The target is a PIN domain-containing protein from Bacteroidota.

Target sequence: MKYFIDTNLILDFLSGREPFAENANAIFNFAYNNQITLFASSQSILTSHYILKKAFPEDKVRKSLSDILDLIEVVSVTKSILQKALKSKHKDYEDAVQIFCAHHIENLEGIITRDLKDFSTSEIPVFAPDEALNLIQKKYL

Starting minibinder sequence: DEEERRRIEAELREALDAVERRYAERPNYSARTELSYDPEEERLRVILERVEPDEDSDDEGATKRKVFVYRFPPGNQLLYDGLLRVLRSLARR

The two are predicted to dock like this:
């Protein structure tokens, strides 16, 4: 099973902020055990670094993001993706870029995000983290 | 390392017990936990089953069940720290 994740899921996992961290931890645990494959845009890694460096030492942020890169596959944000997002009807440009990154993934089950409203225009299925966990656990429990 | 694994198991058992105790203190809450080690795969396994009030239900006293399963090697600090933080947060709520 393949899922695309937004930046917030990475941040929820690394920061440990509740109530969001428990779902994120469970999802990333399934990815560690190769029961699902997680994808994120290259932009999500840069944004995560920018946000985390405000609260954590650089060496800790880099170690954490290196560990994340061992758990996920990365979709590069290309010129074509940026151009498609600019011409799209999606309300938020950054979310549009994520959606077009997700379009490059064959047999994608969906996008996992807490921001269902911001992704409401996605043609790809969108799941809240708890919804995605229910689907994943039903297959493996 | 066997000694380090035993230390991690002891910390997890204590954190899981604290969740069970905290949940048992409140009406309509319950928690059941399992902790085991698979020596062939070299993985710890944690099962955390919780019953909590269903705030979305009109029925007073309604509950919902959550089951989380975690599997990781004792030496994976990222997964261990993440799980331990979740358990300690649940035990304090």

Every structure and binding outcome here is a computed prediction, not an experimental measurement.

Suppose the binder acquires R to Q at position 71, L to F at position 79 and G to N at position 82: which way does predicted binding move? Sharply upward, and this becomes the working design. On the binder's second helix, L79 already meets target F13 and Y32, but the larger F79 also reaches F28 and N29, plausibly filling this aromatic patch better. Binder N82 rests against target N25, which glycine only grazes, while Q71 on the third strand keeps the backbone hydrogen bonds to target N29 and N33. The mutations share the credit.

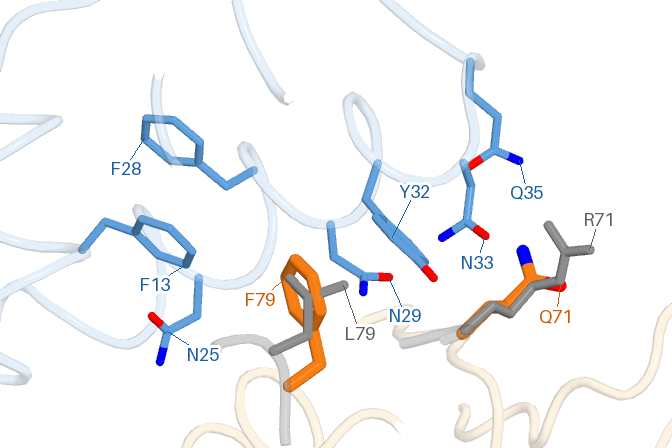
L to F at position 79 and R to Q at position 71, with old side chains gray, new ones orange, and target residues including F13, F28, N29, Y32 and N33 blue. Each close-up shows one of several predicted models, with close polar atoms joined by dashes; the discussion ignores those that don't recur across predictions.

What is the net effect of Y to T at position 70, Q to T at position 71 and N to T at position 82? A large predicted loss. The backbone bonds at 71 survive, and binder T70 and T82 hydrogen-bond to target N29 and N25, respectively. That may be poor compensation for losing the Y70 ring, which lies across target N25, A26 and N29.

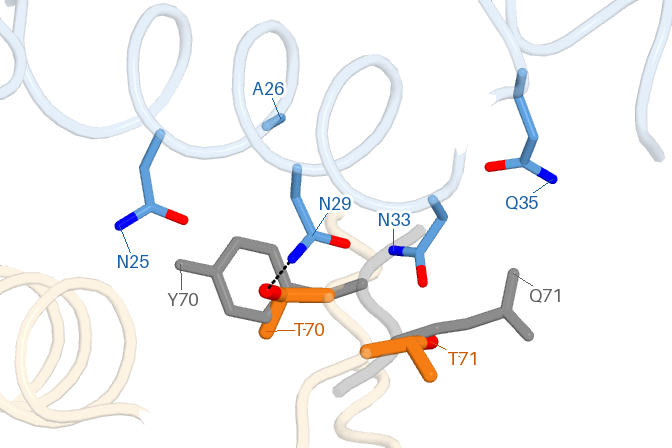
Q to T at position 71 and Y to T at position 70, near target N25, A26, N29 and N33.

Do Q to H at position 71 and L to W at position 78 weaken or strengthen the grip? They are predicted to weaken it greatly. Binder L78 only brushes target F13, and tryptophan needs much more room, but the variant has no reliable bound structure to show the cause.

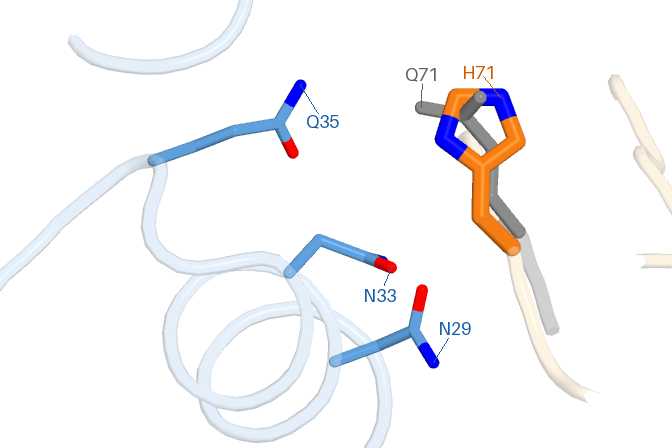
Q to H at position 71, near target N29, N33 and Q35.

Does affinity improve with F to S at position 79 and R to H at position 85? No, modelled affinity falls steeply. Binder H85 gains a hydrogen bond to the backbone of target G16, but the small, polar S79 hardly reaches target Y32 and leaves the aromatic patch uncovered, a likely source of the loss.

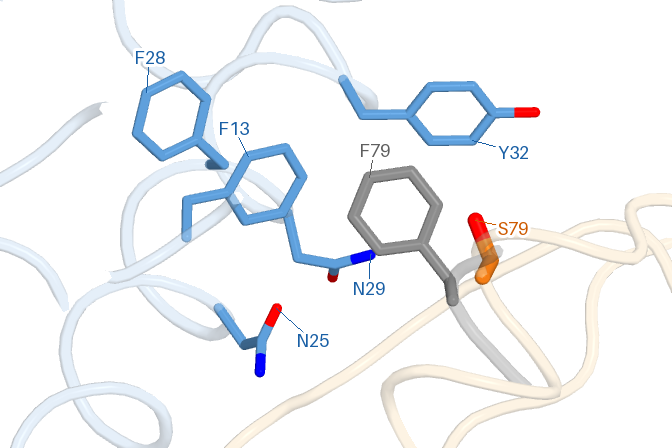
F to S at position 79, facing target F13, F28, N29 and Y32.

Do F to K at position 68, Q to H at position 71 and V to R at position 86 cost us anything? Yes, predicted binding drops heavily. Binder F68 lies against target E22 and A26, and binder V86 against E22. Positive charges might seem suited to that glutamate, but no dependable complex emerges, so the cause is unresolved.

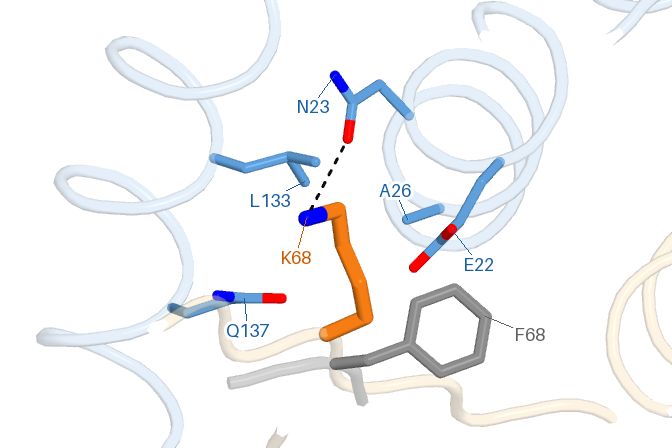
F to K at position 68, near target E22, A26 and L133.

Is the variant with N to D at position 76, L to A at position 78 and L to I at position 90 a stronger binder? No, it is predicted to be far weaker than the working design. In the binder's loop, D76 keeps the hydrogen bond to target Y32. Binder A78 loses a faint touch on target F13, and I90, like the leucine it replaces, only skims target E22. These small shifts do not explain the drop.

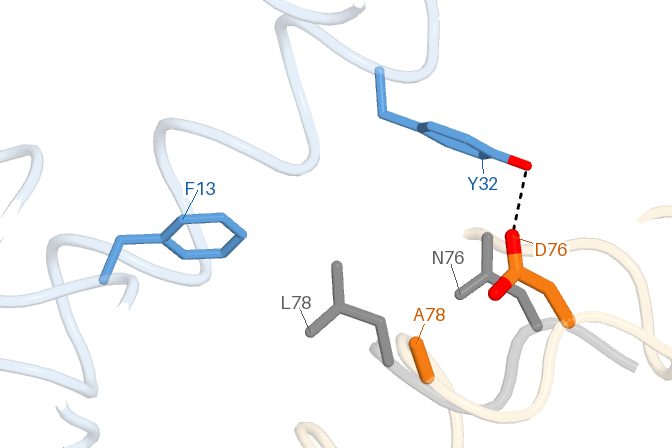
N to D at position 76 and L to A at position 78, near target F13 and Y32.

If the working design takes F to L at position 79 and N to T at position 82, where does binding go? Far downward, the prediction says. The mutations replace the ring on the target's aromatic patch and the amide beside target N25. The variant cannot be placed with confidence, so its contacts are unknown.

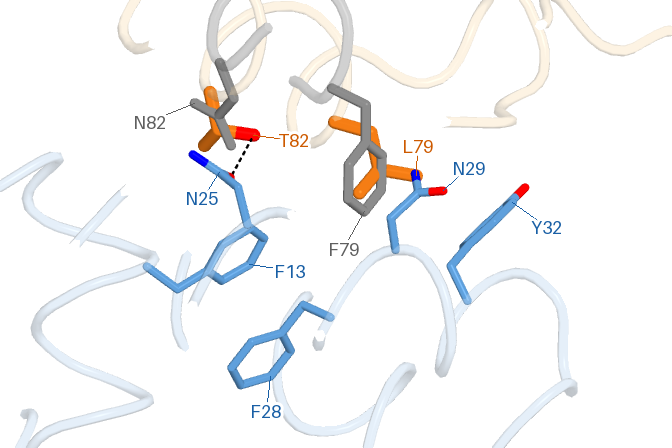
F to L at position 79 and N to T at position 82, near target F13, N25 and Y32.

What is the net result of L to F at position 78, F to Y at position 79 and N to H at position 82? A large loss in computed binding, again without a trustworthy structure. Extra bulk around target F13 or a buried tyrosine hydroxyl could be responsible, but neither is tested alone.

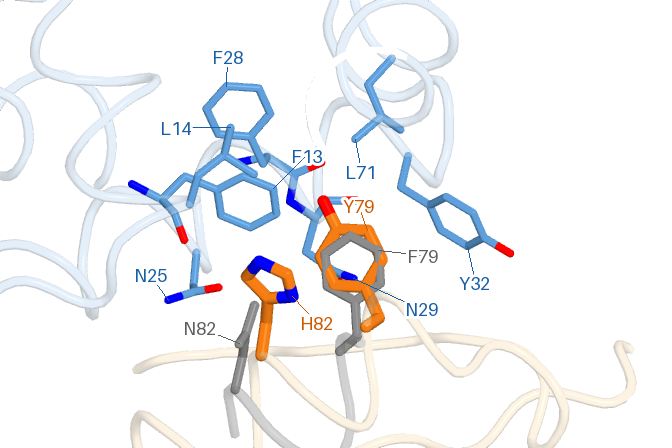
F to Y at position 79 and N to H at position 82, near target F13, N25, F28 and Y32.

Does S to Y at position 89 loosen or tighten the hold? Neither, predicted binding is essentially unchanged, and serine stays. Either side chain sits against target E18. Elsewhere, binder N82 gains a hydrogen bond to target N25, while binder R93 loses its salt bridge to E18.

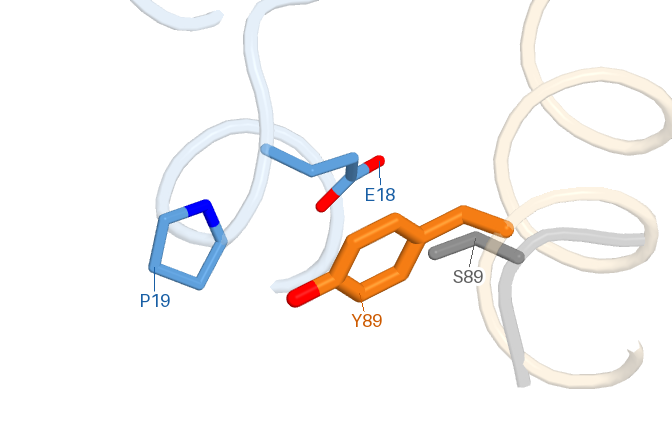
S to Y at position 89, beside target E18 and P19.

Do N to F at position 76 and F to L at position 79 enhance affinity? No, expected affinity is much diminished. Binder F76 cannot make asparagine's hydrogen bond to target Y32 and finds no stable partner. Binder L79 retains target F13 and Y32 but lets go of F28 and N29. Either loss could matter.

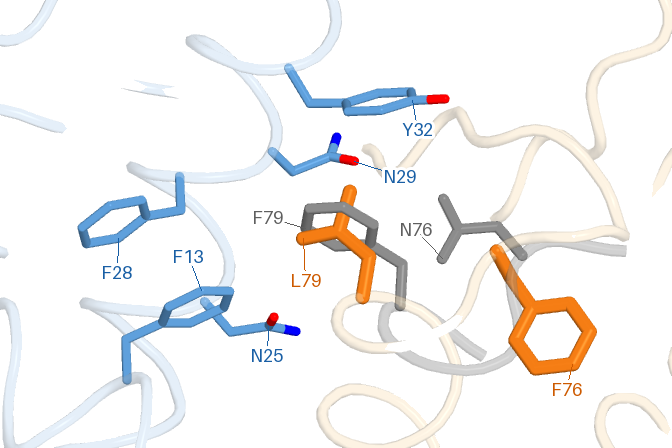
F to L at position 79 and N to F at position 76, near target F13, F28, N29 and Y32.

Is there a price for I to V at position 8 and R to E at position 50? No, predicted binding improves, and both mutations are carried forward. Position 8, on the binder's first helix, stays clear of the target. On the second strand, E50 trades a salt bridge with target E22 for neighboring negative charges, normally unfavorable. The contacts do not account for this gain.

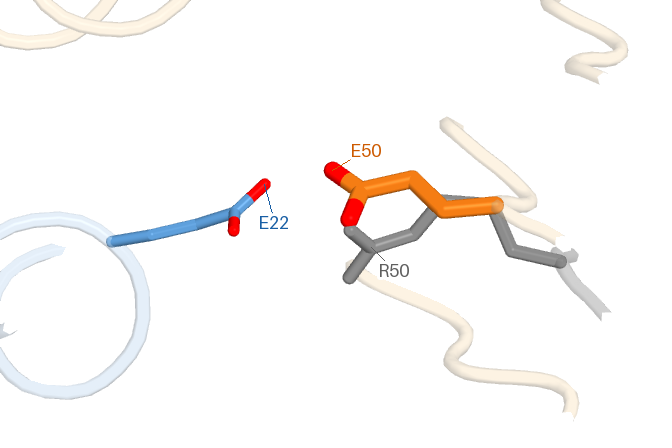
R to E at position 50, beside target E22.

Is the binder stronger with R to M at position 43, E to R at position 50 and V to K at position 86? No, it is predicted to bind about as well, and is set aside. Binder R50 regains its salt bridge to target E22, and K86 pairs with target E18 and E22, while M43 gives up a hydrogen bond to target N33. Better charge matching brings no net benefit here.

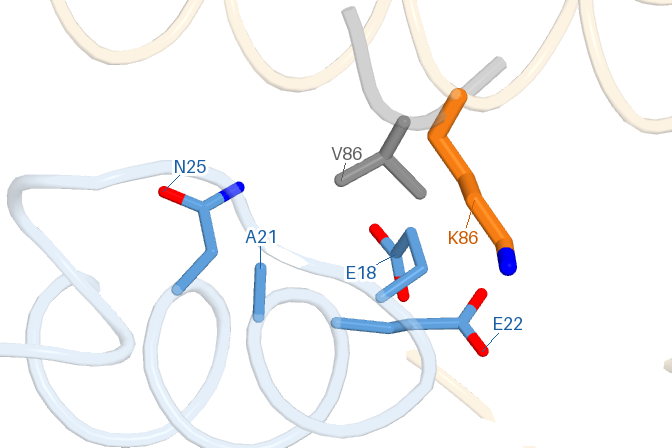
V to K at position 86, near target E18, A21 and E22.

Given F to V at position 79 alone, which way does binding move? Steeply downward, by prediction. In the working design, F79 touches target F13, F28, N29, Y32 and L71, whereas the short valine reaches only Y32. This round isolates the position and suggests that covering the patch matters greatly.

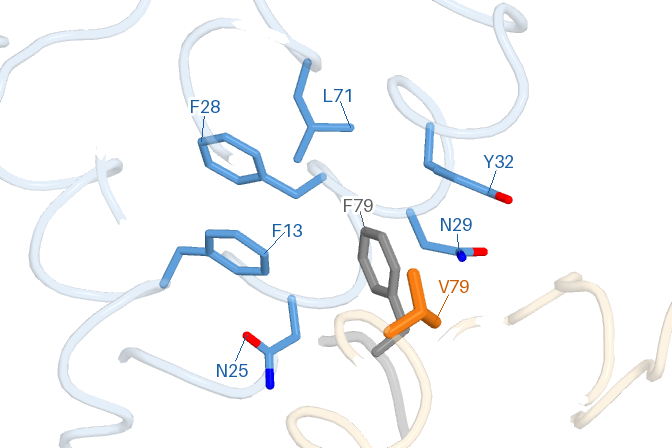
F to V at position 79, facing target F13, F28, N29, Y32 and L71.

What do R to E at position 21, F to N at position 68 and F to M at position 79 add up to? A large predicted loss. Binder position 21 is off the interface, and N68 exchanges target E22, N23 and L133 for A26. Binder M79 misses target F13 and F28, hinting that a flexible hydrophobic chain is no substitute for the ring.

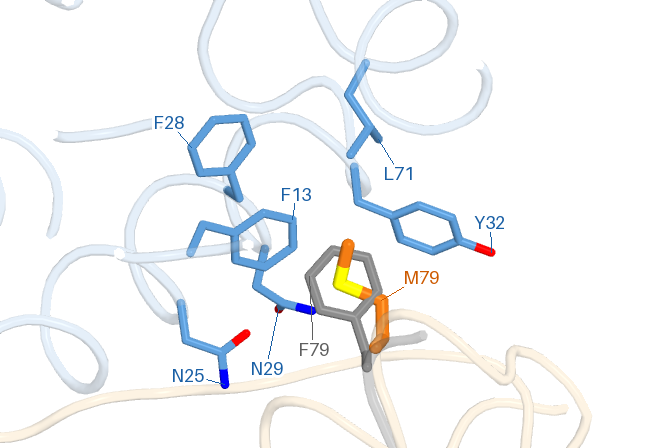
F to M at position 79, facing target F13, F28, Y32 and L71.

Do F to R at position 79 and L to K at position 83 weaken or strengthen binding? They weaken it severely in the prediction. Binder L83 only skims target N25, but F79 occupies a largely nonpolar site where a charge would probably be costly. No convincing bound arrangement is available to check this.

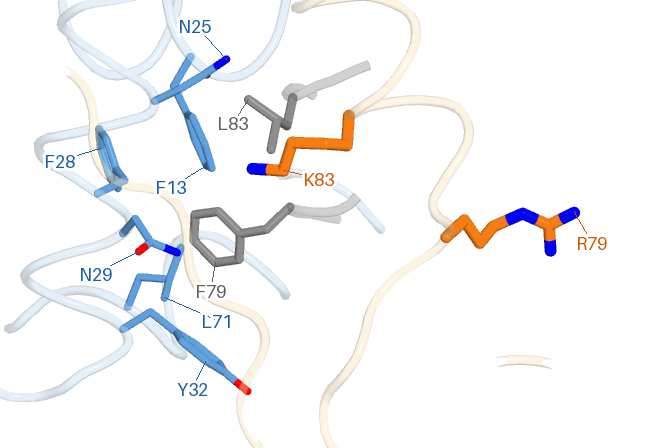
F to R at position 79 and L to K at position 83, laid onto the earlier design's pose near target F13, N25, F28 and Y32.

Is affinity enhanced by E to K at position 50 and N to L at position 82? No, computed affinity declines. Binder K50 forms a salt bridge with target E22, while L82 leans on target F13 and loses asparagine's backbone hydrogen bond with target N25. That lost bond may contribute.

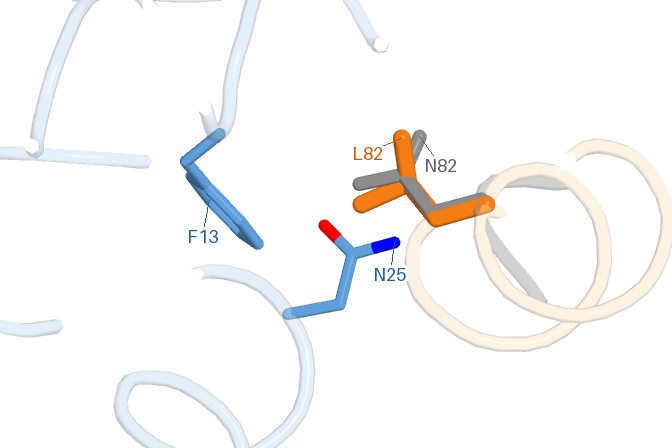
N to L at position 82, near target F13 and N25.

Does R to D at position 93 cost anything? No, predicted binding holds, though the working design keeps arginine. The binder's terminal residue loses its salt bridge to target E18 and gains no lasting contact, so that pairing appears dispensable.

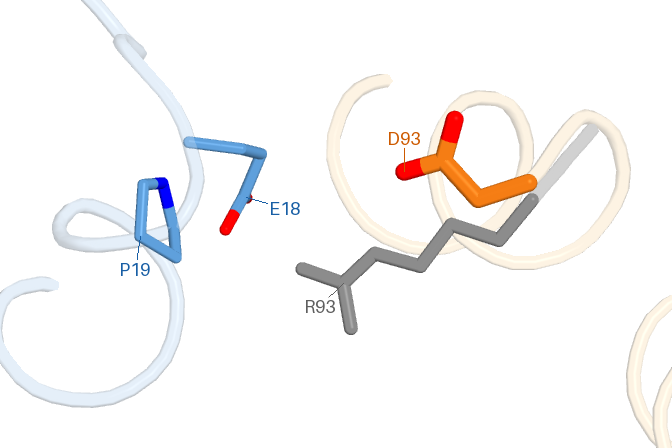
R to D at position 93, near target E18 and P19.

Does S to Y at position 89 make the current working design a stronger binder? Yes, it is predicted to be stronger, and the mutation is kept. Here serine scarcely reaches target E18, while tyrosine settles against it. The same mutation is neutral in the design without V8 and E50, where serine already makes that contact, so the ring may help only where there is a gap.

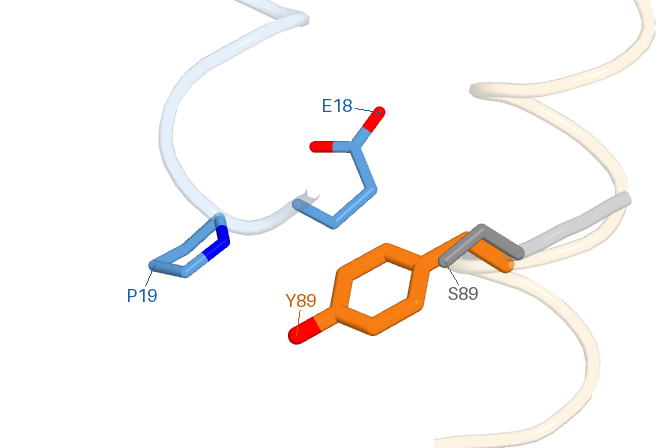
S to Y at position 89, beside target E18 and P19.

With R to E at position 43, F to Y at position 72 and Y to I at position 89, where does predicted binding head? Far downward. Binder E43 loses the hydrogen bond to target N33, a possible cause, although M43 loses it too in a variant that holds level. Binder Y72 remains peripheral and I89 still meets target E18, so the contacts explain little.

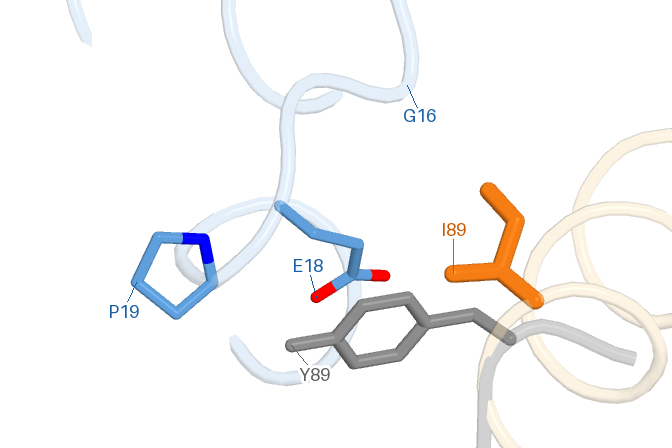
Y to I at position 89, near target G16, E18 and P19.

The best design carries V8, E50, Q71, F79, N82 and Y89. It is predicted to bind far better than the start, with a confidently modelled interface.

Final sequence: DEEERRRVEAELREALDAVERRYAERPNYSARTELSYDPEEERLRVILEEVEPDEDSDDEGATKRKVFVYQFPPGNQLFYDNLLRVLRYLARR

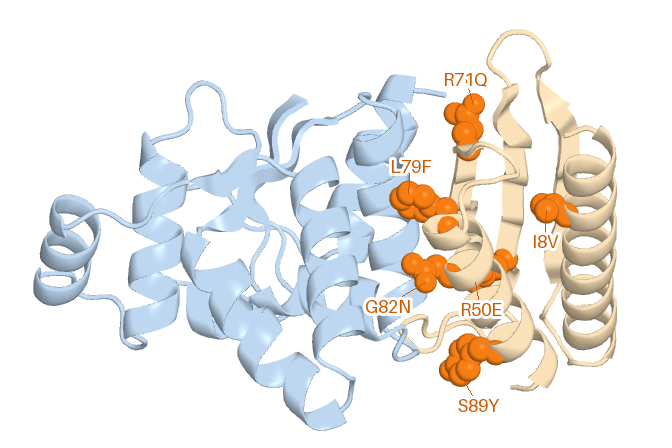
The final complex, with the target pale blue, the binder pale orange and side chains that differ from the start as orange spheres.

The predictions favor, above all, phenylalanine at binder position 79, covering target F13, F28, N29 and Y32. Every variant that replaces it fares far worse, although only valine is tested alone. Around it, they favor a hydrogen-bonding N76 at target Y32, L78 at target F13, a polar N82 at target N25 and, depending on context, Y89 at target E18.

Along the binder's third strand, the favored design lays aromatic F68 against target E22, N23 and L133, and Y70 across target N25, A26 and N29. Backbone hydrogen bonds join binder position 71 to target N29 and N33, and binder V67 to target Q137. The predictions argue against trading these rings for small or charged residues, and against counting on salt bridges to target E18 and E22, which show no clear benefit.